# Minibinder substitutions against a Wielerella bovis glutaredoxin family protein

This site on a glutaredoxin family protein from Wielerella bovis is made largely of loops, where greasy and aromatic side chains mingle with polar groups and exposed backbone. A binder has to cover the nonpolar surface without leaving buried polar atoms short of partners. Every structure and outcome here is computed, and nothing has been measured.

Target sequence: MKKSSIMLFISLAMFACSSEVSYKTEDVQALAQSVKAHEITLYGTADCIYCTQAKQWLNQNQFAFTDCDINNNAQCAAQFKHHQGYGTPLIVIQRHGKQHIMRNGFDSDEFLLALQSGK

Starting binder, 88 residues: SEKVRRFMREAENYWREVRRIVKEEGLDKKYPLKPFPKFHIPEKMLPQVAKAFKERIEELLKRLEKDGVSKKLINKVKEFIKFLEKYA

Here is the predicted structure of the unmutated complex.
């Protein structure tokens, strides 16, 4: 079975083509109400400005998430390594049997698209 | 570190030039390229990050070559790959 099939195209990173997606406030709020904290994990550090910015966006939009500090929690550090993390923030979305990993920082459009795809 | 900051700044400059050419040639709707990512990396991870960036830009190059875009755009993307290879 080839590993580079449709999954590669769906999980593309920051340089992939993205659709022009316009999200209404009501749609974002509905997604936020449906998401449980264990379904979104942010791996980061306390002194990471991009981690702070990502958490500010999540909080402003009422998204629950698990905040996993890789410097102060050994399980978080092990999970970060397991996800082949190389920078912070790293965001893992696990919903409805699907996993999406954001290894190149937080991008709100990618985040929302991943949530819609996994419902 | 100064090495990581220099890498990220130059990579961003290459990416900005690629995005500029895409827009200049009217290709931005076909290739809606995202802004350069914002994340922190430790110096020890620089080769892995450069390799990850290179792989993604090589995927873009394949699509651009298949679609027969301008040599100007192809050459800039190839320049970016050569830059990334120095750090991978």
């Amino acid at each position: 079975m080839k590993k580079s099939s449709i999954m590669l195209f769906i999980s593309l990173a920051m340089f992939a083509c993205s659709s022009e997606v316009s999200y209404k406030t009501e749609d974002v709020q509905a997604l936020a109400q449906s998401v449980k904290a264990h379904e979104i994990t942010l791996y980061g550090t306390a002194d990471c400005i991009y981690c702070t910015q990502a958490k500010q966006w999540l909080n402003q939009n009422q998204f629950a998430f698990t905040d996993c500090d890789i410097n102060n929690n050994a399980q978080c550090a092990a999970q970060f390594k397991h996800h082949q993390g190389y920078g912070t923030p790293l965001i893992v979305i696990q919903r409805h049997g699907k996993q999406h990993i954001m290894r190149n920082g937080f991008d709100s459009d990618e985040f929302l698209l991943a949530l819609q795809s996994g419902k | 570190s100064e090495k990581v900051r220099r890498f990220m700044r130059e990579a961003e400059n290459y990416w900005r030039e690629v995005r500029r050419i895409v827009k200049e040639e009217g290709l931005d709707k076909k290739y809606p390229l995202k802004p350069f990512p914002k994340f922190h990396i430790p110096e020890k991870m620089l080769p892995q990050v450069a390799k990850a960036f290179k792989e993604r830009i090589e995927e873009l190059l394949k699509r651009l070559e298949k679609d027969g875009v301008s040599k100007k755009l192809i050459n800039k993307v190839k320049e970016f790959i050569k830059f990334l290879e120095k750090y991978a």

In the starting model, a binder loop running between the first two helices lies along the target, and both helices reach target Phe15. Each candidate is compared with the current lead, initially this starting design.

## Phe39Tyr

Binder Phe39, in the loop, rests against target Tyr86, Gly87 and Asn104. Phe39Tyr gives a worse predicted binder. The candidate has no reliable docked structure, so its contacts cannot be read. The added hydroxyl may lack room or a hydrogen-bonding partner.

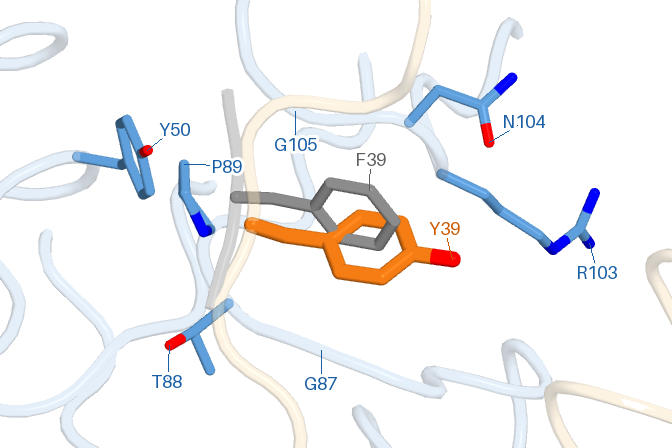
Phe39Tyr near target Gly87, Thr88 and Asn104, with the old side chain gray, the new one orange and target residues blue. Each close-up shows one of several predicted models, with close polar atoms joined by dashes; the text counts only contacts that most of the models share.

## Phe39Ala

This substitution cuts the same ring, which contacts target Tyr86, Gly87 and Asn104, back to a methyl group. If it is made, binding is likely to be poorer. Again the binder cannot be placed with confidence. Alanine probably leaves too much of the space unfilled.

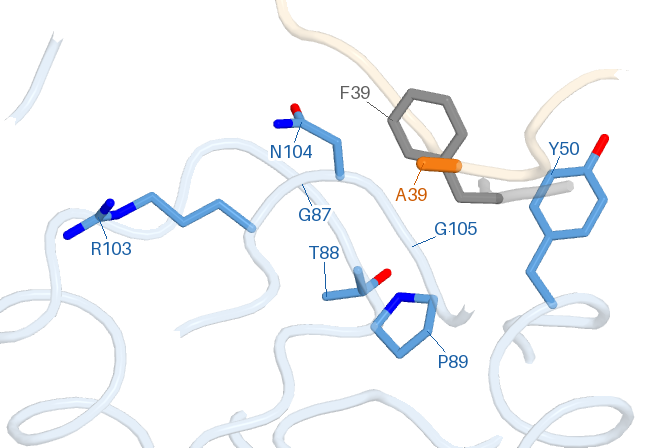
Phe39Ala beside target Gly87, Thr88 and Asn104.

## Pro32Ile

Binder Pro32, earlier in the loop, touches target Cys17 and Ser18 and forms a backbone hydrogen bond with Ser18. Pro32Ile is expected to leave affinity intact. Isoleucine gives up those contacts and meets target Glu20 instead, which suggests an adaptable edge of the interface. Proline stays.

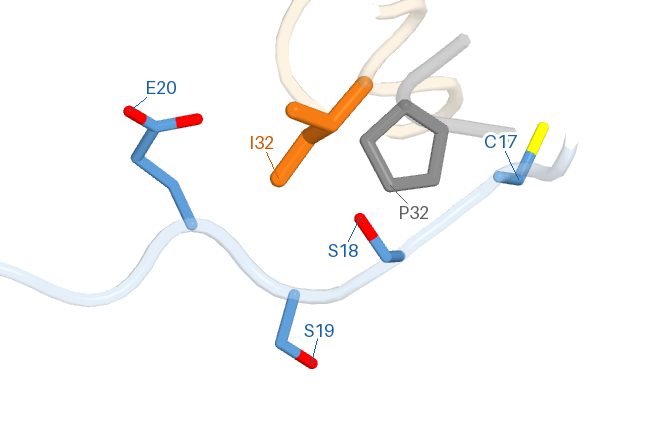
Pro32Ile with target Cys17, Ser18, Ser19 and Glu20.

## Phe39Leu

Here a branched aliphatic side chain replaces the binder ring lying against target Tyr86, Gly87 and Asn104. The prediction is a better binder. Leucine keeps those neighbours and adds target Thr88 and Gly105. Taken with tyrosine and alanine, this suggests a recess that needs nonpolar bulk but accommodates a flexible, medium-sized group better than a flat ring. The candidate becomes the current lead.

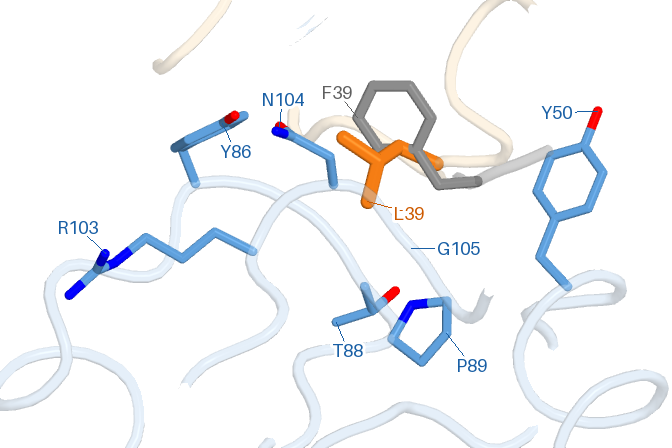
Phe39Leu among target Tyr86, Thr88, Asn104 and Gly105.

## Arg20Asn

Arg20, in the binder's first helix, has no lasting contact with the target. With Arg20Asn, binding is likely to be comparable. The modelled binder shifts position, but asparagine also stays clear of the target, so this charge seems to matter little. The substitution is not kept.

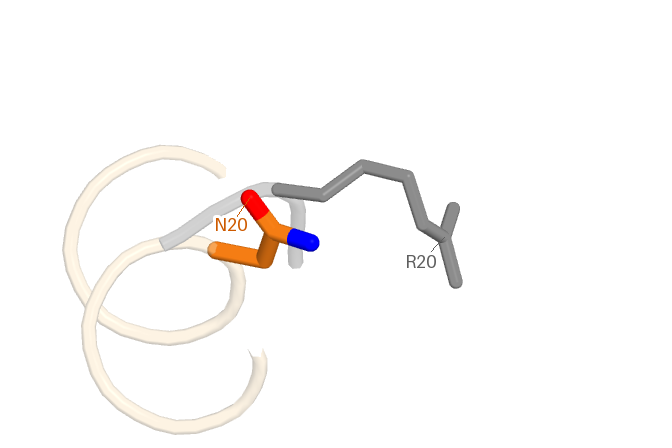
Arg20Asn, with no target residue near enough to be drawn.

## Ile57Gly

Ile57, in the binder's second helix, only grazes target Phe15 in the current lead. Ile57Gly is expected to leave affinity about where it is. The contact disappears, apparently too light to be missed. Glycine generally destabilizes helices, a separate concern from binding, and the lead retains isoleucine.

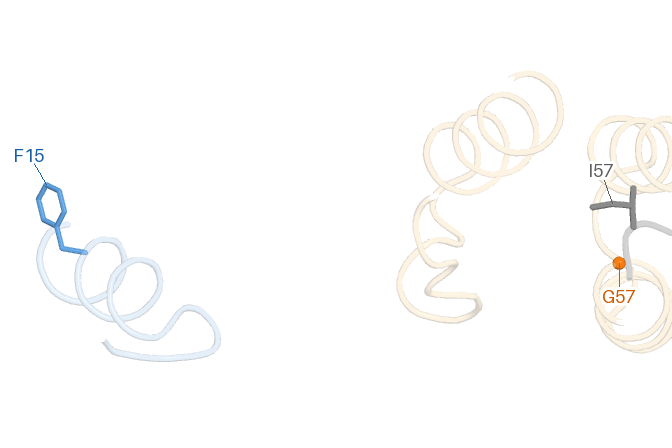
Ile57Gly next to target Phe15.

## Leu60Phe

Binder Leu60, a turn further along that helix, makes no consistent target contact. Leu60Phe brings no real change in predicted binding. The binder sits somewhat differently, yet the ring finds no stable partner, so the extra bulk appears to go unused. The lead is unchanged.

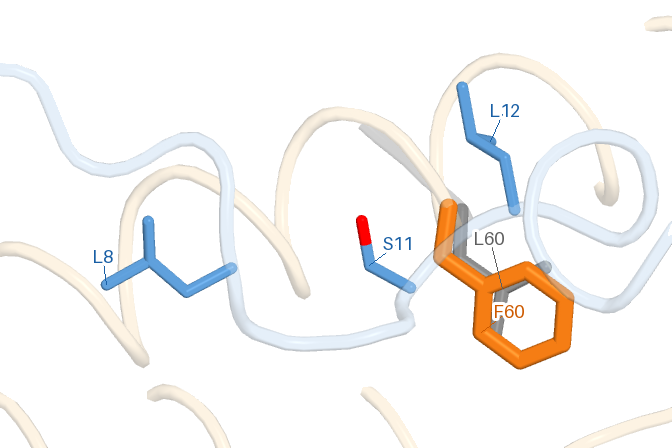
Leu60Phe with target Leu8, Ser11 and Leu12.

## Ile41Arg

Binder Ile41, in the loop, leans on target Tyr86. If Ile41Arg is made, binding is likely to be far poorer. No dependable complex emerges. A plausible reason is that a long, charged side chain disrupts the nonpolar cluster that binder Ile41, Met45 and Val49 form around the tyrosine.

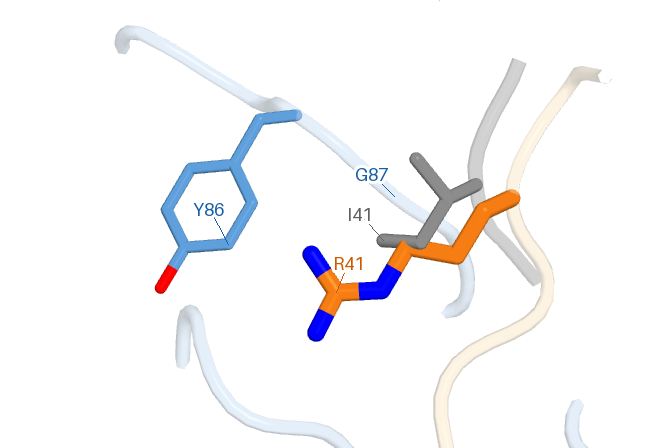
Ile41Arg beside target Tyr86 and Gly87.

## Ile41Phe

The same binder isoleucine against target Tyr86 now becomes aromatic. Ile41Phe is expected to raise affinity. The ring itself only brushes target Tyr86 and Gly87, but binder Ala52 newly contacts Tyr86. The benefit may therefore be indirect, with a larger nonpolar group helping the second helix settle around the tyrosine. This candidate takes over as the current lead, carrying Phe39Leu + Ile41Phe.

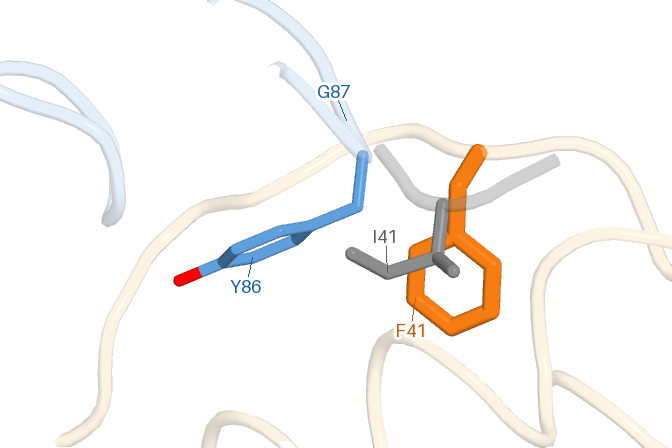
Ile41Phe beside target Tyr86 and Gly87.

## Arg56Gln

Arg56, in the binder's second helix, makes glancing contact with target Met14, Phe15 and Asn104. Arg56Gln yields a far better predicted binder. Glutamine sits firmly against Met14 and Phe15 and hydrogen bonds to target Tyr86 and Asn104. Its shorter, neutral side chain can both donate and accept hydrogen bonds, which probably suits this meeting point of greasy and polar groups. The substitution joins the current lead.

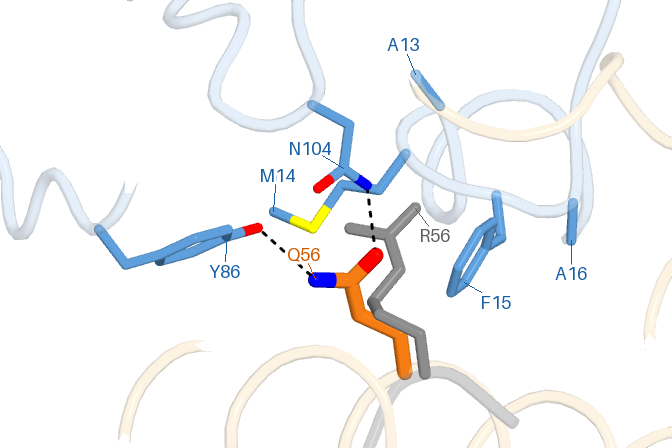
Arg56Gln among target Met14, Phe15, Tyr86 and Asn104.

## Lys38Ile

Lys38, in the binder loop, lies against target Tyr50. With Lys38Ile, binding is likely to be poorer. Isoleucine still touches Tyr50 and even gains a backbone hydrogen bond with target Asn104, so the contacts do not explain the loss. Lysine stays.

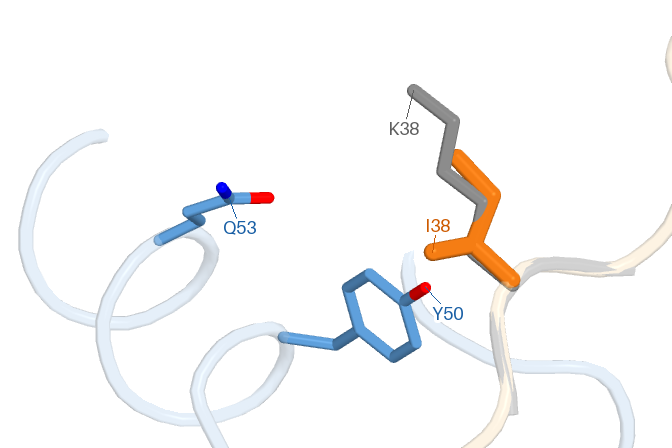
Lys38Ile with target Tyr50 and Gln53.

## Glu59Ala

Glu59, in the binder's second helix, touches target Leu12. Glu59Ala is expected to leave affinity intact. Alanine no longer reaches the target, suggesting that this meeting of an acidic side chain and a greasy one contributes little. The substitution is not carried forward.

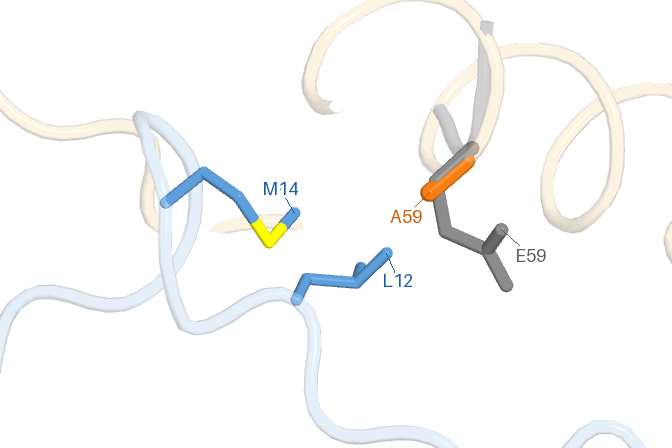
Glu59Ala near target Leu12 and Met14.

## Leu33Phe

Binder Leu33, in the loop, rests on target Ala16. Leu33Phe makes no appreciable difference to predicted binding. The ring holds no regular target contact, so the touch on Ala16 looks dispensable. The lead keeps leucine.

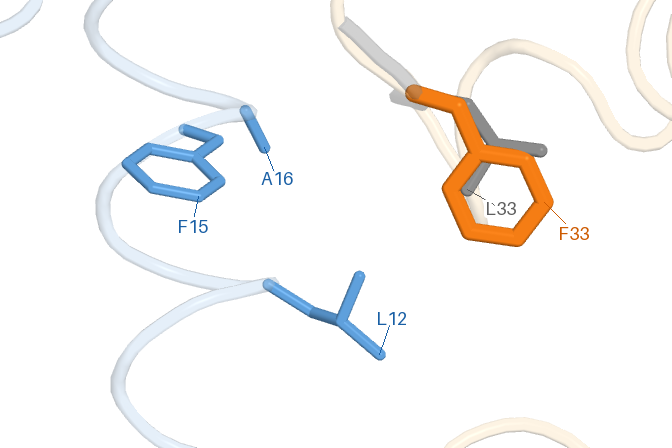
Leu33Phe with target Leu12, Phe15 and Ala16.

## Leu33Val

The same binder leucine beside target Ala16 is now shortened. If Leu33Val is made, binding is likely to be comparable. Valine skims target Phe15 and Cys17. With larger and smaller side chains faring alike, this position seems to impose little steric demand. Leucine again stays.

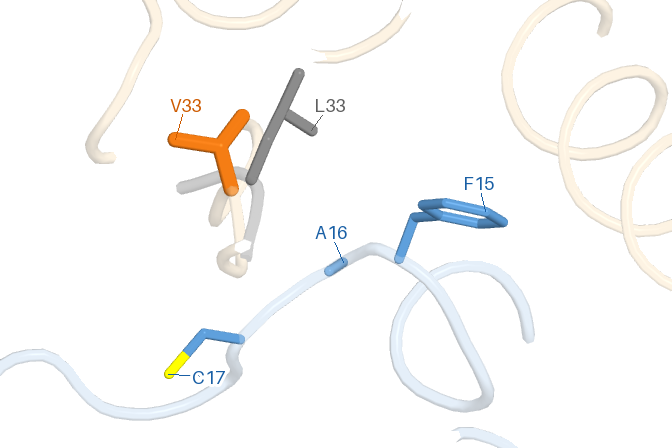
Leu33Val with target Phe15, Ala16 and Cys17.

## Gln56Lys

Binder Gln56 contacts target Met14 and Phe15 while hydrogen bonding to target Tyr86 and Asn104. Gln56Lys is expected to lower affinity sharply. Lysine loses the hydrogen bonds and only grazes Met14 and Phe15, much like the original arginine. Both long cations fare far worse than the amide, suggesting that length, charge or both are mismatched here. Glutamine is retained.

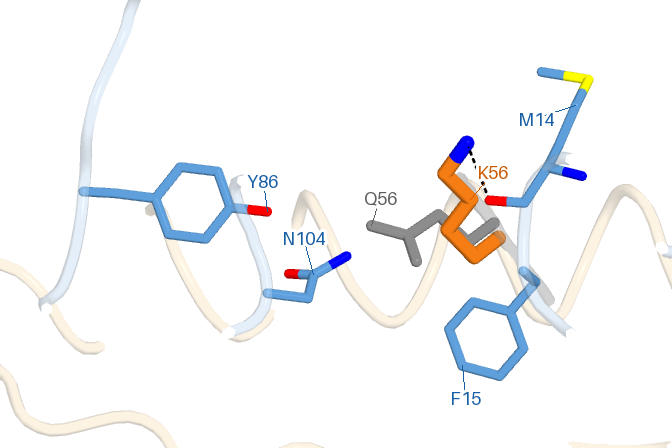
Gln56Lys among target Met14, Phe15, Tyr86 and Asn104.

## Lys29Arg

Lys29, near the beginning of the binder loop, has no persistent target contact. Lys29Arg leaves predicted binding essentially unchanged. Arginine does not engage the target either, and the swap conserves charge, which probably explains the indifference. The lead stands.

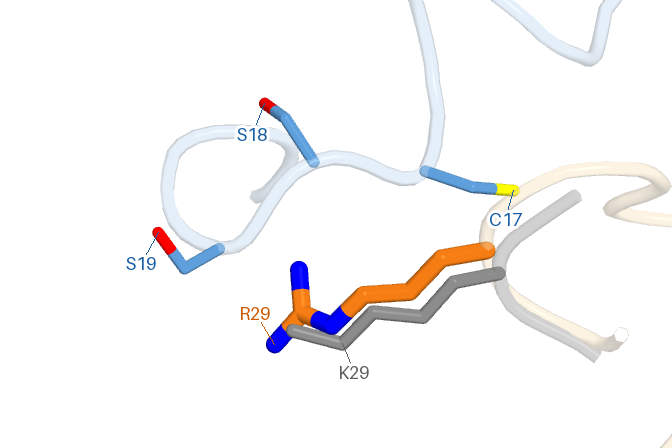
Lys29Arg near target Cys17, Ser18 and Ser19.

## Phe39Leu + Ile41Phe + Arg56Gln

The best design overall carries these three substitutions. It is predicted to bind far better than the starting design, with a confidently modelled interface.

Final binder: SEKVRRFMREAENYWREVRRIVKEEGLDKKYPLKPFPKLHFPEKMLPQVAKAFKEQIEELLKRLEKDGVSKKLINKVKEFIKFLEKYA

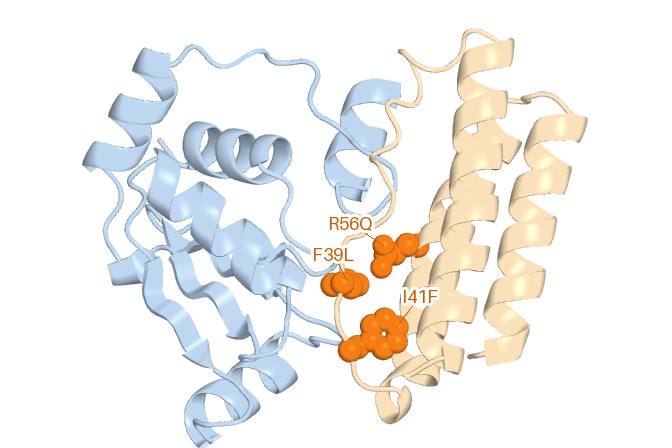
The whole final complex, with the target pale blue, the binder pale orange and the side chains that differ from the start as orange spheres.

## What the target wants

The predictions favor a binder that encloses target Phe15 and Tyr86 with nonpolar side chains. In the final model, binder Trp15, Phe36, Pro37, Phe53 and Ile57 gather around Phe15, while Leu39, Met45, Val49 and Ala52 surround Tyr86. Binder His40 hydrogen bonds through its backbone to target Thr88, and binder Lys34 bonds to the backbone of target Met14 and Phe15 and forms a salt bridge with target Glu110. Of these, only positions 39 and 57 are varied, so the importance of the others is inferred from structure.

The clearest predicted preferences are a medium-sized aliphatic side chain at binder position 39, a large nonpolar one at 41, and a neutral amide at 56 that links target Tyr86 and Asn104. The predictions argue against tyrosine or alanine at 39, arginine at 41, lysine or arginine at 56, and isoleucine in place of Lys38. Binder positions 20, 29, 32, 33, 57, 59 and 60 tolerate the substitutions tried but offer no computed gain.